Mutating a minibinder against a TRIM71-like protein

The target is the E3 ubiquitin-protein ligase TRIM71-like protein of Ptychodera flava, possibly a single domain of it.

Target sequence: MAVDSTGHNIVVSDHGNRNVRKFDVNGHEKWSTKLPGHFLTGICCDEEDNILVMSYRTGQVLMIRNDGTFAGNLVEGLHHPEGMALTNGKLVVVDGGNNRVKVYQYSRRVDTKDHLKPSSDLYLLRFCRQTL

Starting binder sequence: MSKVEKKFDRQMEKSAKKYGKKFRKLEKKYKPDSEEGEKAYKKVGSEFVSEAVNIFKEYVKAKQ

The predicted pose of the binder on its target:
């Protein structure tokens, strides 16, 4: 679940109902967006309150606009992704099934017409070893 | 980070771990696409959403 940029709304991924829901401070639902066929795990908001939702089984990051409109898939080709974060104009994804950390340039007015491409691609090292 | 924000983060993490375990148990119990499984998934999903909203309401109240 993620709090929006205003601090007055919460967005929740409802895995069991295959949807993403937004609520105000009084617990009133503002909208619900169905995402059938997706196994929803991670969720975060950007500075324009676009919502990024991780789809674990399809290996995608999906985008929903602030008004609940489904905008499409922003990232694909992930394998069992384990988490994501937005920081310093970048989207960082732990692509665990591919044993990589992928970093994408993330700007305002992101458009899903062209999928994001990683700006760097690092091997994921799961164990602490001297040679890592 | 304030005491209110630390409490909120702790409650959210605890809730997410609890419901993650519940969903994994349901995935082991039911065949894909079973009607009984889908009812169980929807019920647990609705419980998670309700708990998340309540945690958020407490957070907003505590910030004021």
């Amino acid at each position: 679940m993620a709090v929006d940029s205003t601090g007055h709304n919460i967005v929740v991924s409802d895995h069991g109902n295959r949807n993403v829901r937004k609520f105000d401070v009084n617990g009133h639902e503002k909208w619900s967006t169905k995402l059938p066929g997706h196994f929803l795990t991670g969720i975060c908001c950007d500075e324009e309150d676009n919502i990024l939702v991780m789809s674990y089984r399809t290996g995608q990051v999906l985008m929903i606009r602030n008004d609940g409109t489904f905008a499409g898939n922003l990232v694909e080709g992930l394998h069992h992704p384990e988490g994501m974060a937005l920081t310093n104009g970048k989207l960082v994804v732990v692509d665990g099934g591919n044993n990589r950390v992928k970093v994408y340039q993330y700007s305002r007015r992101v458009d899903t017409k062209d999928h994001l491409k990683p700006s760097s691609d690092l091997y994921l090292l799961r164990f602490c070893r001297q040679t890592l | 980070m304030s005491k209110v924000e630390k409490k909120f983060d702790r409650q959210m993490e605890k809730s997410a771990k609890k419901y993650g375990k519940k969903f994994r148990k349901l995935e082991k119990k039911y065949k894909p696409d079973s009607e009984e499984g889908e009812k169980a998934y929807k019920k647990v999903g609705s419980e998670f959403v309700s708990e998340a909203v309540n945690i958020f309401k407490e957070y907003v109240k505590a910030k004021q």

Every structure and effect described here comes from comparing computer predictions, and none is measured.

Round 1 mutates binder tyrosine 41 and lysine 42 to aspartate. Against the starting design, which is the current lead, the pair likely loses on predicted binding. A ring and a positive charge in the second helix give way to adjacent acids, but neither design docks with confidence, so no contact explains the loss.

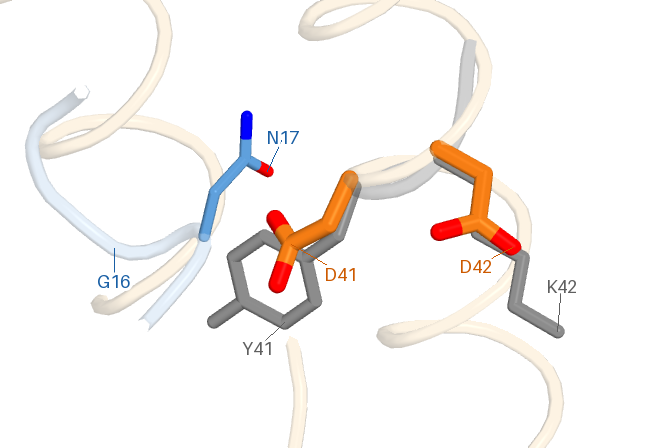
Aspartates 41 and 42 near target Gly16 and Asn17, with old side chains gray, new ones orange and target residues blue. Throughout, dashed lines are the polar contacts of just the one model drawn; the text goes by what most predictions agree on, which may be fewer bonds.

Round 2 mutates binder phenylalanines 48 and 56, both in the second helix, to tyrosine. This is predicted to leave a weaker binder. Each ring gains a hydroxyl, which generally needs water or a hydrogen-bond partner, but the pose is too uncertain to show whether either finds one.

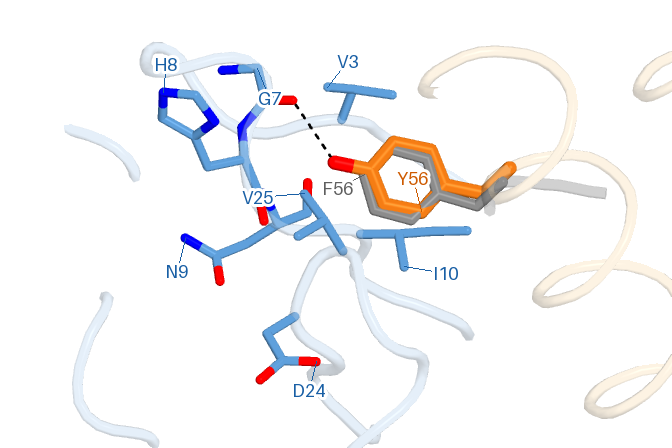
Phenylalanine 56 to tyrosine, with target Val3, Gly7 to Ile10, Asp24 and Val25.

Round 3 changes binder valine 49 to isoleucine and phenylalanine 56 to alanine. Relative to the current lead, this is expected to be detrimental to binding. The second helix gains a methyl group at one site and sheds a whole ring at the other. Lost hydrophobic surface may matter, though no reliable pose supports this.

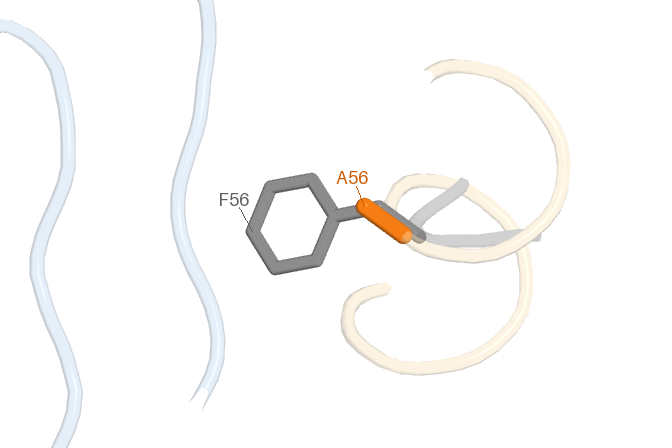
Phenylalanine 56 to alanine, with no target residue close enough to draw.

Round 4 changes phenylalanine 23, in the binder's first helix, to leucine and phenylalanine 56 to glutamine. In the model, this disfavors binding. Leucine stays hydrophobic while glutamine is polar, and both give up a flat ring. With the placement unresolved, their effects cannot be separated.

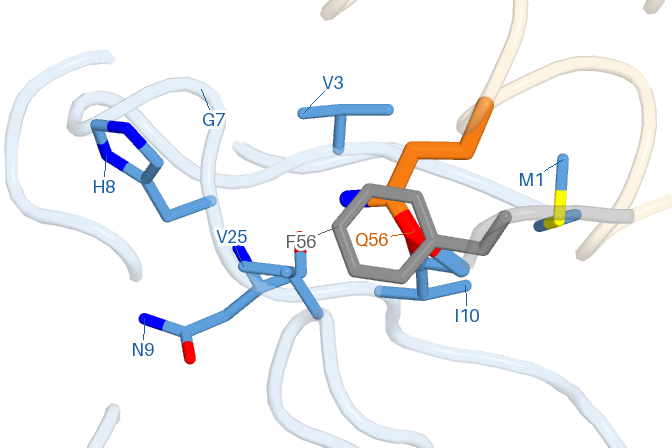
Phenylalanine 56 to glutamine, with target Met1, Val3, Gly7 to Ile10 and Val25.

Round 5 mutates binder lysine 42 to arginine and lysine 57 to asparagine. The variant is predicted to bind worse. The second helix keeps its charge at 42 and loses it at 57, but there are no trustworthy contacts to account for the result.

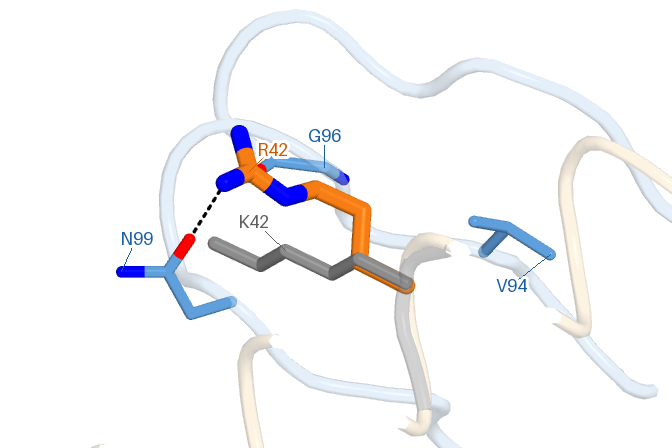
Lysine 42 to arginine, with target Val94, Gly96 and Asn99.

Round 6 changes binder tyrosine 41 to serine and valine 49 to asparagine. The expectation is that this weakens binding. Small polar groups offer less surface to bury and may make the second helix less stable, although the uncertain docking leaves the cause open.

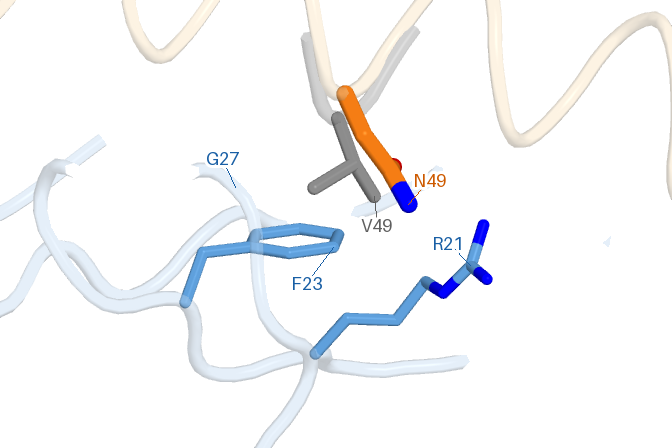
Valine 49 to asparagine, with target Arg21, Phe23 and Gly27.

Round 7 mutates binder phenylalanine 8 to tryptophan and phenylalanine 56 to tyrosine. Against the current lead, the pair likely loses on computed binding. Each helix now carries a larger aromatic side chain with a polar group, and the model still finds no convincing fit.

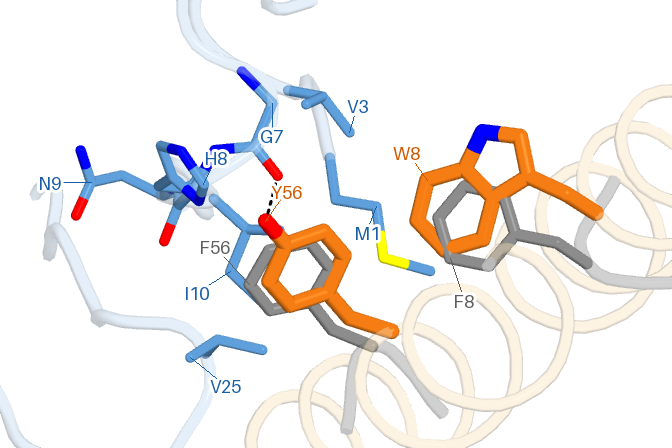
Tryptophan 8 and tyrosine 56, with target Met1, Val3, Gly7 to Ile10 and Val25.

Round 8 changes binder phenylalanine 56 to threonine and lysine 57 to methionine. The result is a weaker binder, by prediction. Threonine is small and branches near the backbone, which suits helices poorly, while methionine removes a charge. No dependable interface shows which matters.

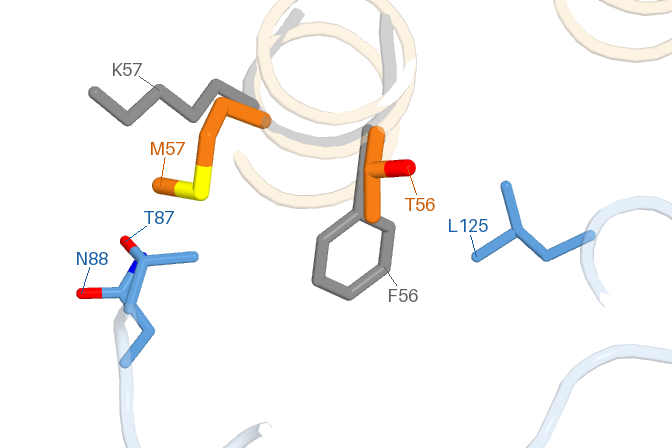
Threonine 56 and methionine 57, with target Thr87, Asn88 and Leu125.

Round 9 mutates binder glutamate 27 to asparagine and lysine 42 to tyrosine. This is predicted to be detrimental to binding. The first helix loses an acid and the second a base, removing possible salt-bridge partners, but the pose remains too doubtful to identify a broken contact.

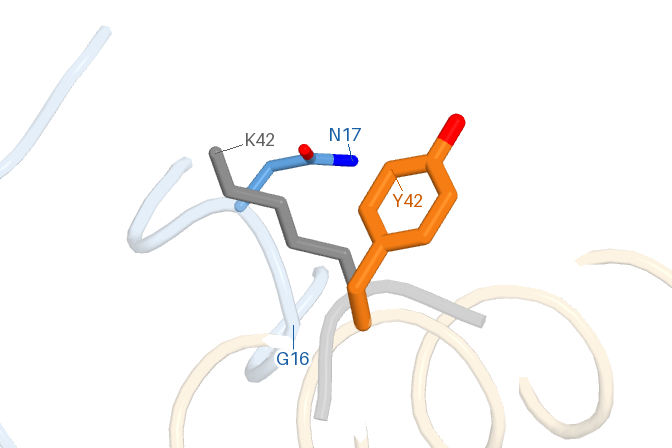
Lysine 42 to tyrosine, with target Gly16 and Asn17.

Round 10 pairs binder phenylalanine 8 to methionine with lysine 42 to tyrosine. The combination is computed to disfavor binding. A flexible chain replaces a rigid ring in the first helix, and docking stays unreliable. Tyr42 has now appeared in two losing pairs, which makes it suspect without isolating it.

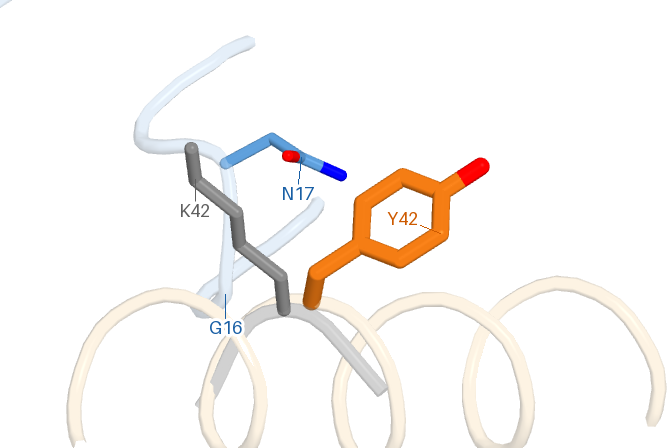
Lysine 42 to tyrosine in the Met8 variant, with target Gly16 and Asn17.

Round 11 changes binder methionine 12 to lysine and lysine 57 to phenylalanine. The variant is expected to bind about as well as the current lead, which stays in place. The first helix gains a charge and the second trades one for a ring. A tie between two poorly placed designs says little about either position.

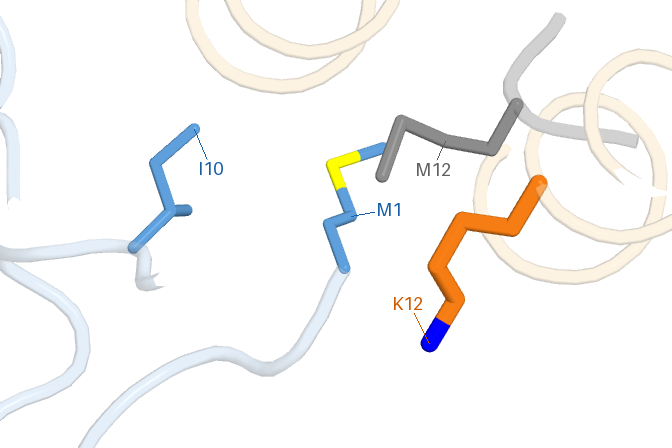
Methionine 12 to lysine, with target Met1 and Ile10.

Round 12 mutates binder phenylalanine 48 to tyrosine and valine 49 to leucine. The prediction is that this weakens binding. Both neighbors in the second helix grow a little, with no credible pose to explain the loss. None of the mutations so far is carried forward.

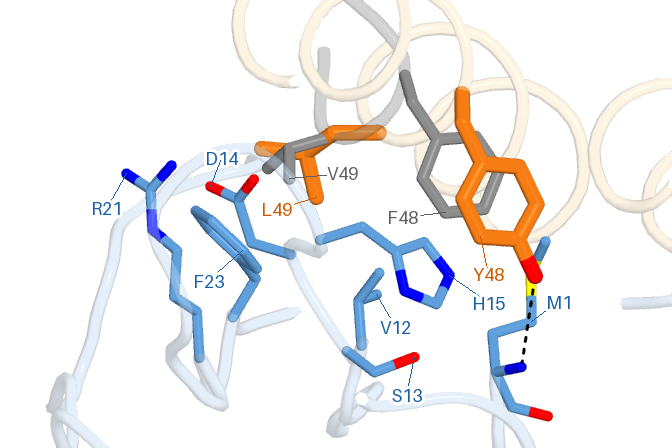
Tyrosine 48 and leucine 49, with target Met1, Val12 to His15, Arg21 and Phe23.

Round 13 mutates binder phenylalanines 23 and 48 to tyrosine. Against the current lead, the pair wins on predicted binding by a wide margin, and it becomes the new lead. Where no interface could be trusted before, binder Tyr23 now lies against His15 and Gly16 in a helical stretch of the target and hydrogen bonds to the Gly16 backbone. Binder Tyr48 rests on Val12 in a target strand.

Glycine leaves its backbone accessible, and tyrosine can supply a hydroxyl while keeping a ring for packing, which may help fix the pose. Tyr48 appeared in two earlier losing pairs, so Tyr23 is a tempting explanation, but neither mutation is tested alone and both are kept.

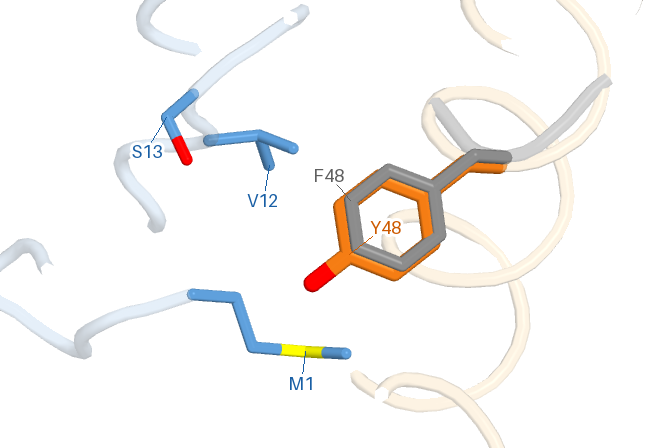
Phenylalanine 48 to tyrosine, with target Met1, Val12 and Ser13.

Round 14 changes binder tyrosine 23 to glutamine and serine 46 to arginine. This is predicted to leave a far weaker binder, and it is dropped. In the current lead, Tyr23 engages target His15 and Gly16, while Ser46 in the second helix hydrogen bonds to target Asn17. The variant has no reliable pose. Glutamine can hydrogen bond but lacks the ring, and arginine may be too long for the place serine fills.

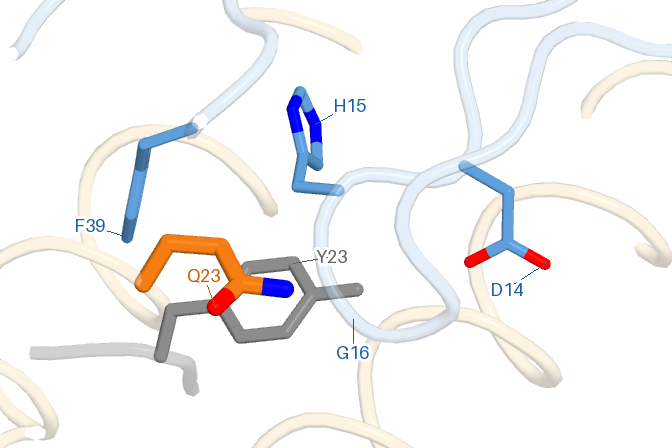
Tyrosine 23 to glutamine, with target Asp14, His15, Gly16 and Phe39.

Round 15 mutates binder tyrosine 23 to valine and glycine 45 to lysine. Relative to the current lead, this is expected to be very detrimental to binding, so it is not kept. Valine has neither the ring nor the hydroxyl of Tyr23. Gly45, in the second helix, just grazes target Asp14, Gly16 and Asn17, and a lysine there could crowd that close approach despite the nearby acid. Either change might explain why the docking becomes uncertain.

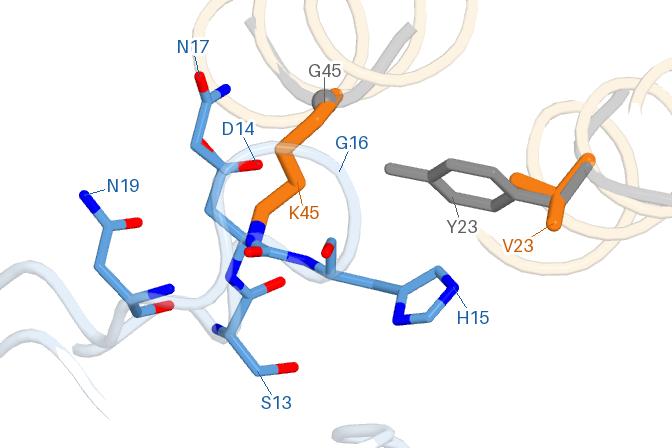
Lysine 45 and valine 23 superimposed on the lead's pose, with target Ser13 to Asn17 and Asn19.

Round 16 changes binder tyrosine 41 to glycine and lysine 42 to aspartate. In the model, this strongly disfavors binding, and the current lead stands. Tyr41 only brushes target His15 and Gly16, while Lys42 leans on target Asn17 and hydrogen bonds to it through the binder's backbone. The variant loses that defined placement. Glycine and aspartate both tend to destabilize helices, so they may disturb the backbone that makes this bond.

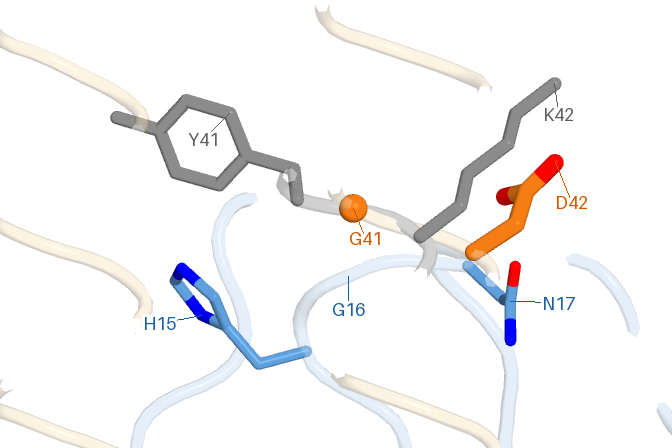
Glycine 41 and aspartate 42, with target His15, Gly16 and Asn17.

Round 17 mutates binder glutamate 38 to isoleucine and phenylalanine 56 to tyrosine. The variant is predicted to bind much worse and is set aside. In the current lead, Glu38 of the second helix forms a salt bridge with target Arg18, and Phe56 nestles among target Val3, His8, Asn9, Ile10 and Val25. The variant cannot be placed with confidence. Isoleucine cannot pair with arginine, and an extra hydroxyl may not fit the site around Phe56. Every replacement of Phe56 so far belongs to a losing pair, which suggests a preference without proving it.

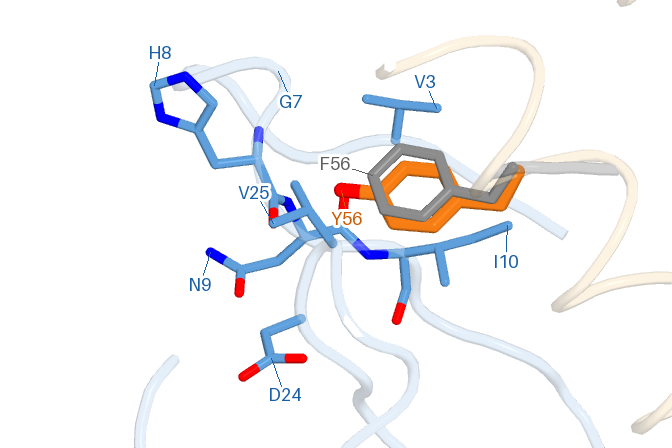
Phenylalanine 56 to tyrosine superimposed on the lead's pose, with target Val3, Gly7 to Ile10, Asp24 and Val25.

Round 18 changes binder methionine 12 to alanine and lysine 42 to serine. The expectation is that this strengthens binding, and both mutations are kept. Ala12 packs against target Met1, as Met12 did. Ser42 retains the backbone hydrogen bond to target Asn17 and, in place of lysine's packing, adds one from its side chain. Elsewhere, binder Phe8 gains contact with target Met1 and Ile10, and binder Val49 with target Arg21. Smaller side chains may let the helices settle closer, though the two mutations' contributions cannot be told apart.

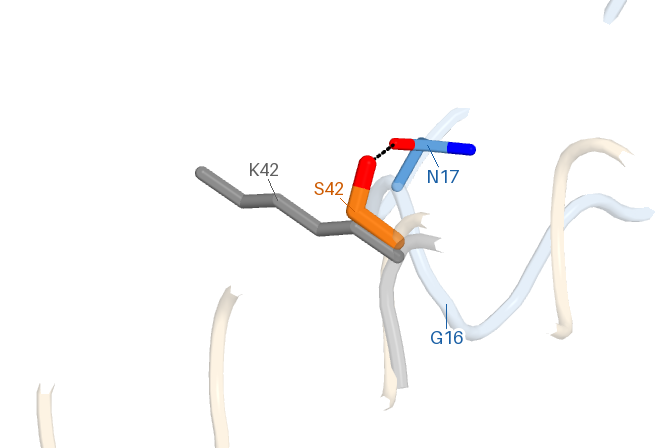
Lysine 42 to serine, with target Gly16 and Asn17.

The best design overall is this round 18 variant, carrying Ala12, Tyr23, Ser42 and Tyr48. It has a confident modeled interface and is predicted to bind far better than the start.

Final binder sequence: MSKVEKKFDRQAEKSAKKYGKKYRKLEKKYKPDSEEGEKAYSKVGSEYVSEAVNIFKEYVKAKQ

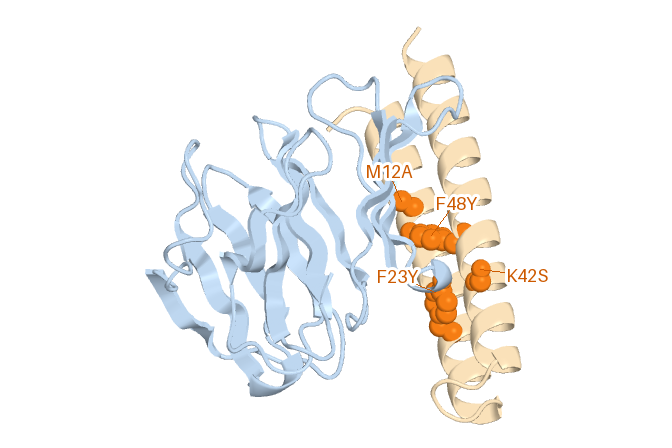
The final complex, with the target pale blue, the binder pale orange and the side chains that differ from the start as orange spheres.

The predictions favor a binder that covers a largely hydrophobic patch on this target and makes specific polar contacts beside it. On the patch, binder Phe56 reaches target Val3, Gly7 to Ile10, Asp24 and Val25, and Phe8 covers target Met1, Val3 and Ile10. Binder Tyr48 packs on target Met1 and Val12 and, in the final model, hydrogen bonds to the Met1 backbone. Nonpolar side chains fill in around these rings, with binder Ala12, Ala52 and Ile55 on target Met1, Val49 and Val53 on target Phe23, and Val60 on target Val25.

Around target His15 to Asn17, the models favor a tyrosine at binder position 23 for packing and a backbone hydrogen bond, Tyr41 against target Gly16, and small hydroxyl side chains at 42 and 46 for target Asn17. Acids at binder positions 27 and 38 pair with target Arg57 and Arg18, respectively.

The predictions argue against replacing Phe56 or Tyr23, removing the acid at 38, putting long basic side chains at 45 or 46, and placing glycine or aspartate at 41 or aspartate at 42. All of these warnings come from paired mutations, so each is provisional for any single position.